The starting design is a 70-residue minibinder with two helices, directed at a cytokinin riboside 5'-monophosphate phosphoribohydrolase from Chloroflexota. All structures and binding outcomes described here are computed predictions, not measurements.

Target sequence: MKIIAVYGSAIVEPDTPHYQAALEVGAGLARAGYAVMTGGYGGVMEAASKGAAEAGGHVIGVTSERIETFRPRSPNPWVREEIKYPSLRERLLHLIDHADGYVVMPGGIGTLNELFMAWELVRLGETSFGPMVCYGEYWRPRLAQLIDNHYIHSETTKLLHFADTPQEIVTRLQNLVDNE

Starting design: SRRARKAYLRRLQHRLRRARRRYRRAAARGDDSPPNQELKDRLEAQIRLTEDLIVGTEAILASGADADDD

The starting design cannot be placed on the target with confidence, so none of its residues has a dependable partner. Each round makes its substitutions on the best design so far and is judged against it.

## Round 1: R42D

R42D reverses a charge in the binder's second helix, where the arginine has no known partner. The variant is flagged as probably looser than the start in the prediction. Its placement is also uncertain, so contacts cannot explain the drop, and R42 stays.

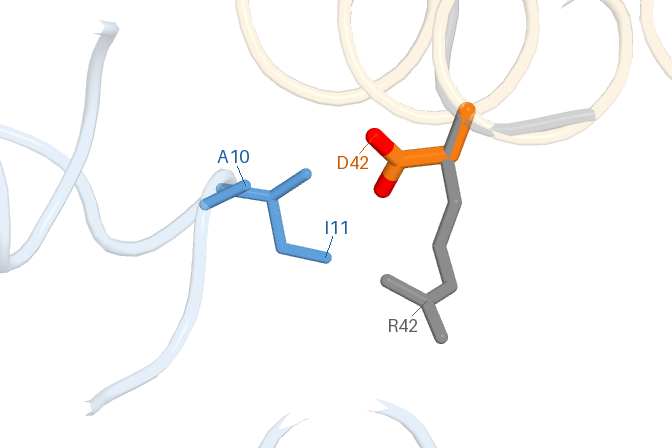
R42D near target A10 and I11, with the old binder laid onto the new pose and, as in all close-ups, the old side chain gray, the new one orange and target residues blue. The close-ups each come from a single predicted structure, whose polar contacts are dashed; the text counts only contacts that most of the models share.

## Round 2: R21N and L39M

R21N removes a charge from the binder's first helix, and L39M puts a more flexible hydrophobic side chain in the second. The predicted effect is weaker binding. Neither position has reliable contacts before or after, and the loss cannot be assigned to either substitution. Both are dropped.

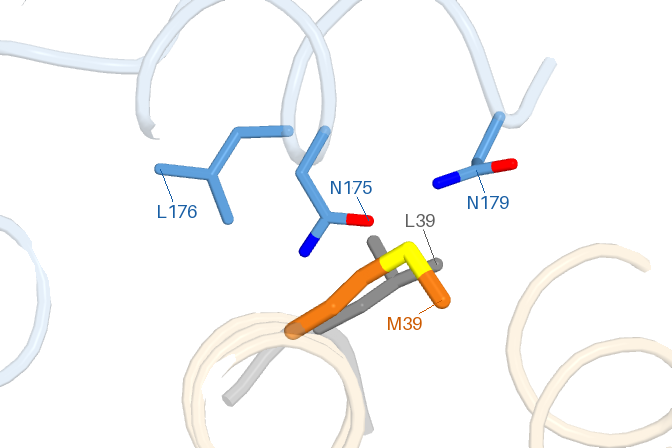
L39M with target N175, L176 and N179.

## Round 3: A45K

A45K replaces a small side chain in the second helix with a long, positive one. Assuming the binder acquires it, the complex is expected to be less stable. No trustworthy pose emerges to show why, and alanine is retained.

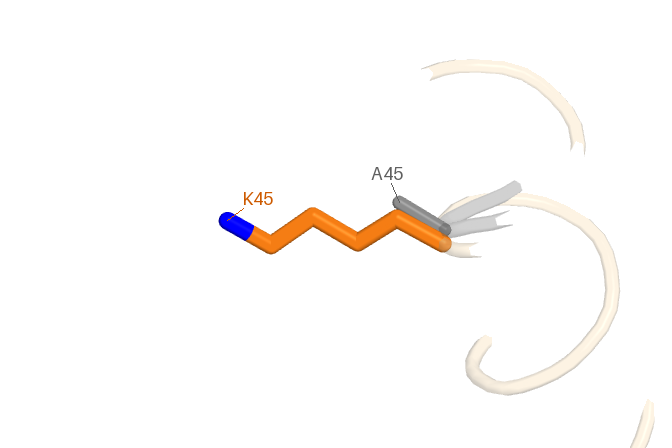
A45K, with the old binder laid onto the new pose and no target residue close enough to draw.

## Round 4: R22L

R22L trades a charged residue in the first helix for a hydrophobic one. The computed verdict is detrimental. Leucine cannot make arginine's salt bridges, but with the binder still unplaced, no particular lost contact can be named. R22 stays.

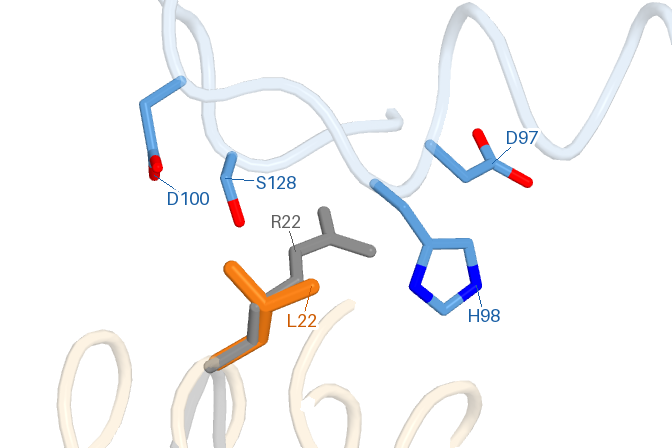
R22L near target D97, H98, D100 and S128, with the old binder laid onto the new pose.

## Round 5: Y8I and A45G

Y8I removes an aromatic ring and its hydroxyl from the first helix, while A45G removes a methyl group from the second. Under this pair, the interface is predicted to weaken. Glycine may loosen the helix, though the effects are not separated and the pose remains unreliable. Neither is kept.

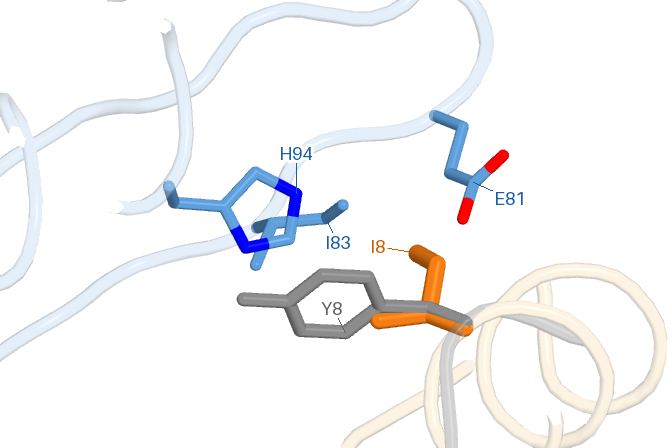
Y8I near target E81, I83 and H94, with the old binder laid onto the new pose.

## Round 6: L53Q

L53Q makes a hydrophobic position in the second helix polar. If the binder takes it on, its engagement with the target is expected to be impaired. Lost nonpolar surface is a possible cause, without a settled pose to confirm it. L53 stays.

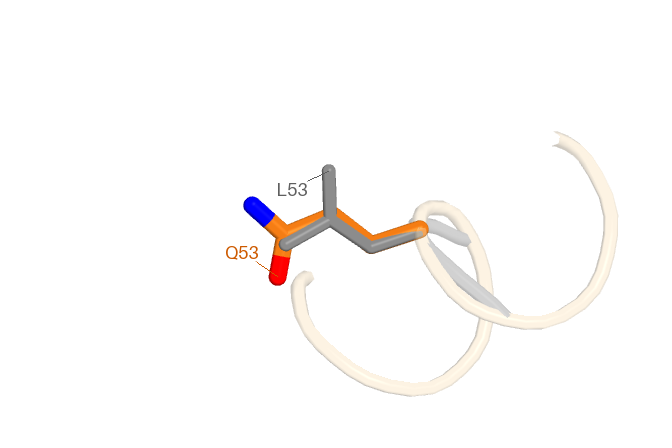
L53Q, with the old binder laid onto the new pose and no target residue within drawing distance.

## Round 7: P35A

P35A exchanges a rigid proline early in the second helix for alanine. Its predicted binding is probably indistinguishable from that of the start. The placement is no clearer, and the substitution is not carried forward.

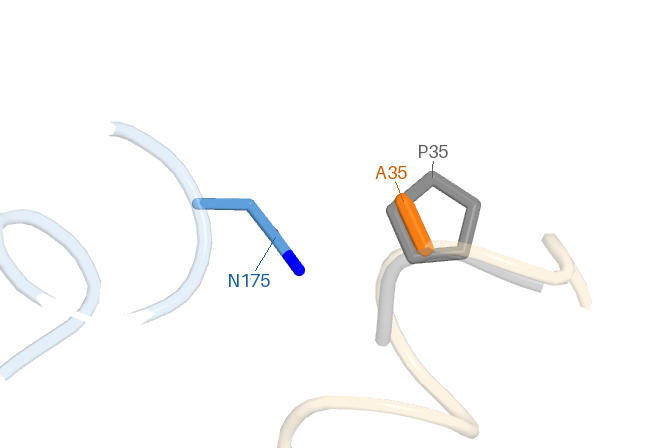
P35A with target N175.

## Round 8: E38S

E38S shortens an acidic side chain in the second helix and removes its charge. The likely effect, as modelled, is that binding gets weaker. There are no dependable contacts to account for this, and E38 is retained.

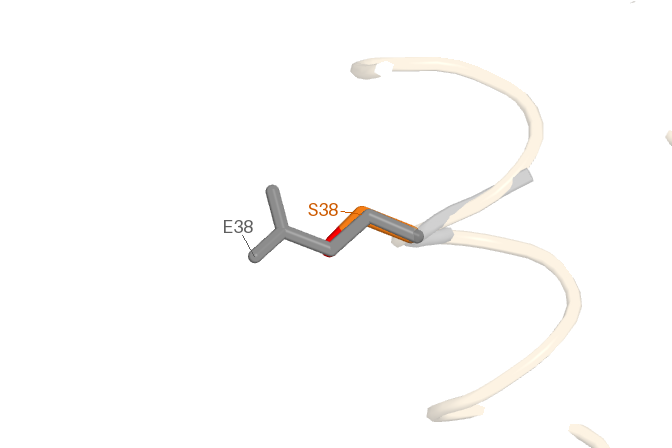
E38S, with the old binder laid onto the new pose and no target residue near enough to show.

## Round 9: R15T and R22M

R15T and R22M replace two arginines in the first helix with uncharged residues. With both in place, the complex is predicted to be less stable. The pose stays unresolved and either substitution could be responsible, so both are set aside.

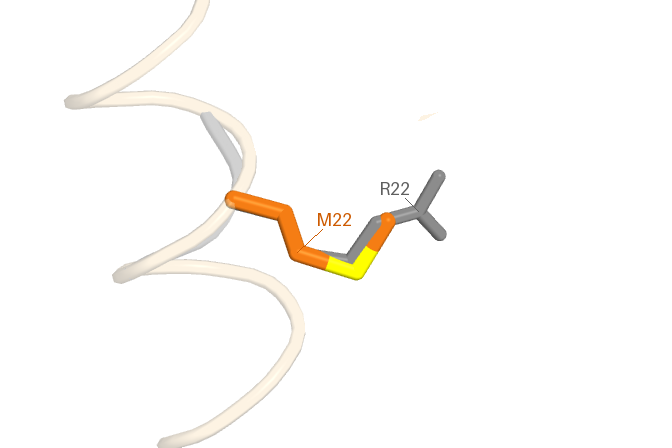
R22M, with the old binder laid onto the new pose and no target residue close enough to draw.

## Round 10: N36D

N36D adds a negative charge early in the second helix with little change in shape. The prediction judges it detrimental. No reliable interface is available to explain this, and the start remains the best design so far.

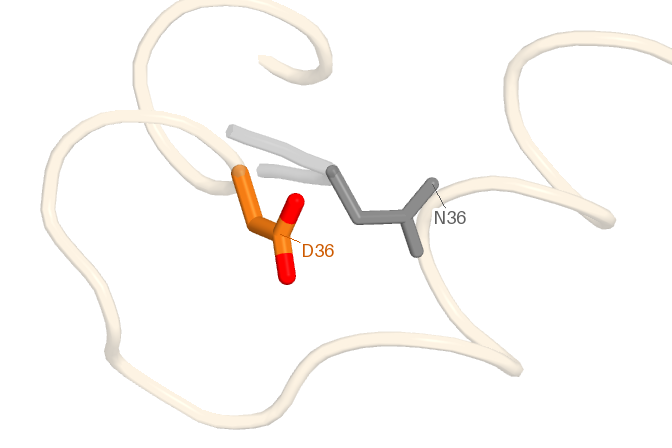
N36D, with no target residue within drawing distance.

## Round 11: R15N

R15N puts a short, neutral amide in the first helix, replacing an arginine with no assignable partner. Under R15N, the interface is predicted to become far stronger, and the variant becomes the best design so far.

The binder now takes a defined position, in which its N15 only grazes G125 in a target loop. So light a contact hardly explains so large a gain. More plausibly, arginine's bulk or charge keeps the helix from settling against that loop. Threonine also removes the arginine in round 9, but the accompanying R22M may mask any benefit.

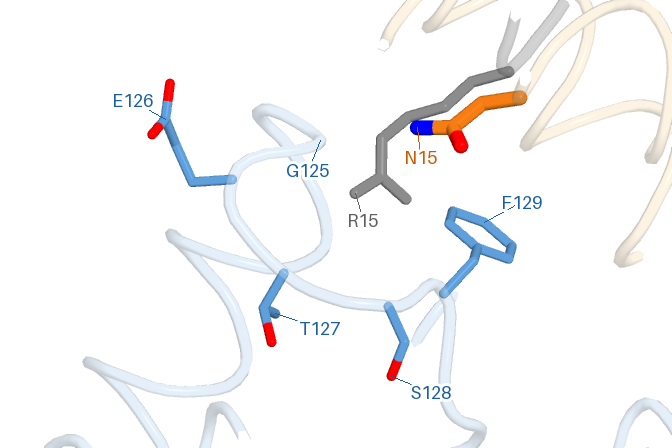
R15N with target G125, E126, T127, S128 and F129.

## Round 12: R22N

R22N makes the same exchange two turns along the helix. The binder's R22 lies against target D178, forms a salt bridge with it and hydrogen bonds to the backbone of target L176. If the binder takes on R22N, its engagement is expected to be severely impaired.

The variant can no longer be placed reliably. Asparagine probably lacks the reach and charge to hold the target's acidic tail, a reading consistent with the poorer leucine and methionine variants at this position. R22 is kept.

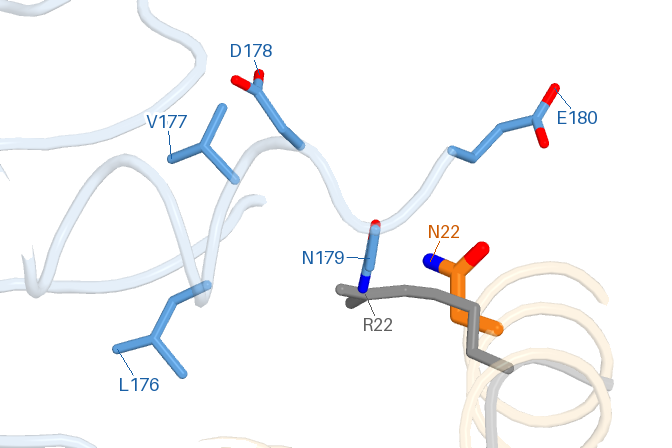
R22N with target L176, V177, D178, N179 and E180.

## Round 13: R42S

R42S cuts back a well-connected side chain. The binder's R42 rests against target F129, P131, L159, H161 and L176, with hydrogen bonds to H161 and the backbones of G130 and L159. The prediction flags the variant as probably looser than the best design so far.

Serine only brushes target H161 and L176, and probably leaves this largely hydrophobic patch uncovered. Contacts along the target's tail also shift: binder R18 loses its bonds to D178 and E180, binder R22 trades packing against D178 for contact with N179, and binder R25 reaches the E180 backbone. The substitution is not adopted in this round.

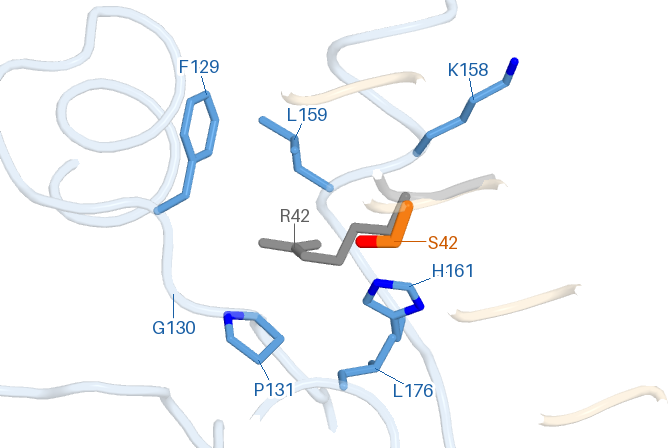
R42S with target F129, G130, P131, L159, H161 and L176.

## Round 14: R42D and L49F

R42D puts an acid in place of that same arginine, and L49F enlarges a second-helix leucine that sits against target E155 and L159. The predicted effect is much weaker binding.

No dependable pose survives. Aspartate may be too short and too costly to bury near the hydrophobic patch, in keeping with the drop in round 1, while phenylalanine may crowd its neighbours. Their shares of the loss are unknown, and both are dropped.

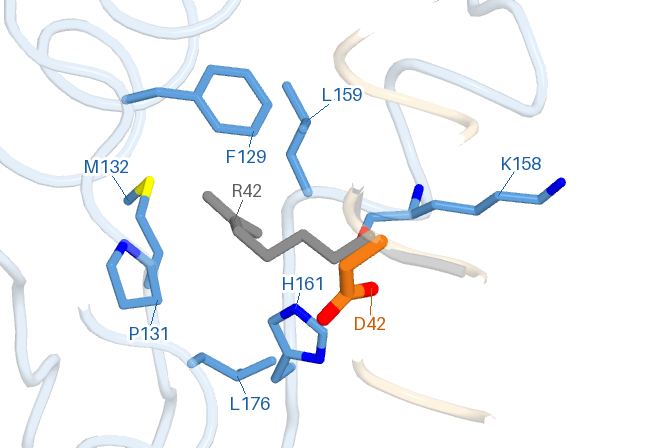
R42D with target F129, P131, M132, K158, L159, H161 and L176.

## Round 15: R42S and Q46Y

R42S is now paired with Q46Y, one turn along the second helix. The binder's R42 spans the patch around target L159 and H161, whereas its Q46 touches only target F129. Assuming the binder acquires both, the complex is expected to be about as stable as before.

S42 contacts target F129 and hydrogen bonds to H161. Y46 spreads over target V122, S128, F129 and L159 and bonds to the backbones of T127 and F129, although several polar links to the target's tail disappear. Since R42S alone is worse, the tyrosine appears to compensate, probably by covering some of the surface that arginine vacates. The best design so far is unchanged.

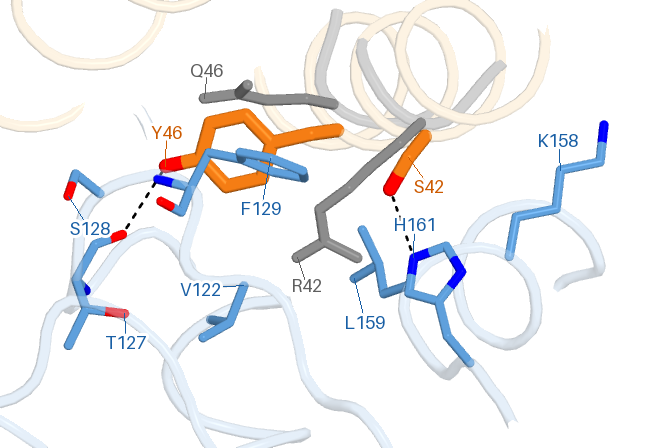
R42S and Q46Y with target V122, T127, S128, F129, L159 and H161.

## Round 16: Y8T

Y8T shortens a first-helix tyrosine that hydrogen bonds to the backbone of target L124. The computed verdict on this variant is detrimental.

Threonine makes no lasting contact with the target, and binder R18 and R21 lose their links to target E180. Both side chains carry a hydroxyl, so the likely difference is reach: the ring holds it far enough out to meet the target backbone. The poorer Y8I pair in round 5 is compatible with this. Y8 stays.

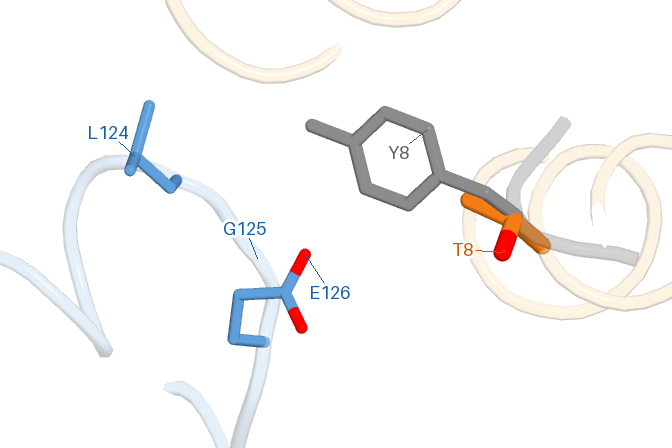
Y8T with target L124, G125 and E126.

## Round 17: Q46Y and T50M

Q46Y and T50M enlarge two side chains on successive turns of the second helix. The binder's Q46 leans on target F129, while its T50 has no consistent partner. Under this pair, the interface is predicted to become stronger, and both are carried into the new best design so far.

Y46 lies against target F129 and L159, and M50 reaches target G125. On the first helix, Y8 and R11 gain contact with target E126, and N15 now hydrogen bonds to the G125 backbone. A closer fit around this loop probably outweighs the polar links lost at target D178 and E180. This round alone cannot divide the credit between the substitutions.

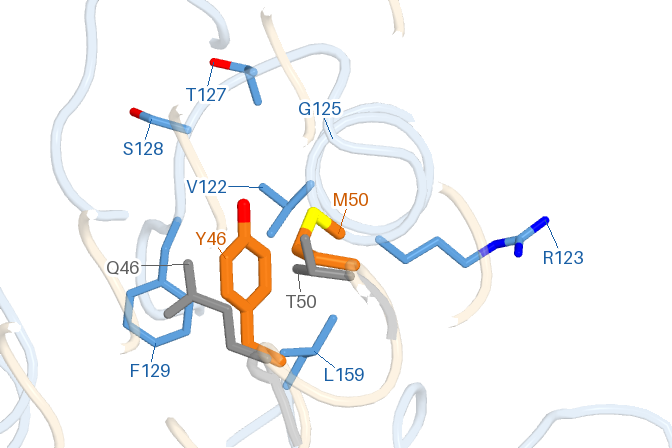
Q46Y and T50M with target V122, R123, G125, F129 and L159.

## Round 18: R42S

R42S is made with Y46 and M50 in place. Here the binder's R42 lies against target K158 and H161, hydrogen bonding to H161 and the K158 backbone. If the binder takes on R42S, its engagement is expected to be enhanced, and the substitution is kept.

Serine preserves the hydrogen bond to target H161. Binder Y46 gains contact with target V122 and a bond to the F129 backbone, and binder L12 meets target G125. The contrast with round 13 suggests that arginine is useful while it covers the hydrophobic patch. Once tyrosine does that job, a smaller neighbour may let the ring settle further.

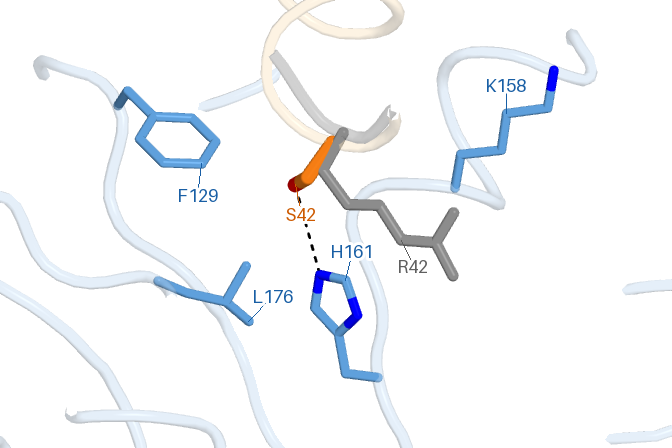
R42S with target F129, K158, H161 and L176.

## The resulting design

The best design overall carries R15N, R42S, Q46Y and T50M. It ranks far above the start in predicted binding, and its modelled interface is confident.

Final design: SRRARKAYLRRLQHNLRRARRRYRRAAARGDDSPPNQELKDSLEAYIRLMEDLIVGTEAILASGADADDD

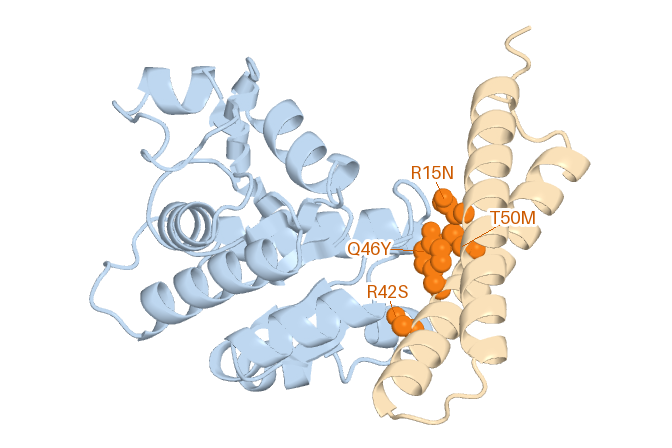
The whole final complex, with the target pale blue, the binder pale orange and the side chains that differ from the start as orange spheres.

## What this target wants

Along the binder's first helix, the predictions favor a short, neutral amide at position 15, beside target G125, and a tyrosine at position 8 that can reach the target's L124 backbone. Position 22 is best served by arginine, long and positive enough to hold target D178. Binder R11, R18 and R25 add salt bridges to target E126, D178 and E180 respectively, though no round tests them.

Along the second helix, the predictions favor tyrosine at position 46 over target V122, F129 and L159, together with a small hydrogen-bonding residue at 42 facing target H161. Methionine at 50 also appears to help, since it is the only difference between the final design and the round 15 variant. Binder E38 pairs with target R172, and leucines 39, 43, 49 and 53 supply the surrounding packing.

The predictions argue against arginine at 15, replacing R22, shortening Y8 or E38, and introducing aspartate at 36 or 42, lysine at 45 or glutamine at 53. They favor choosing positions 42 and 46 together, shrinking the first only when a large neighbour such as Y46 covers the target's hydrophobic patch.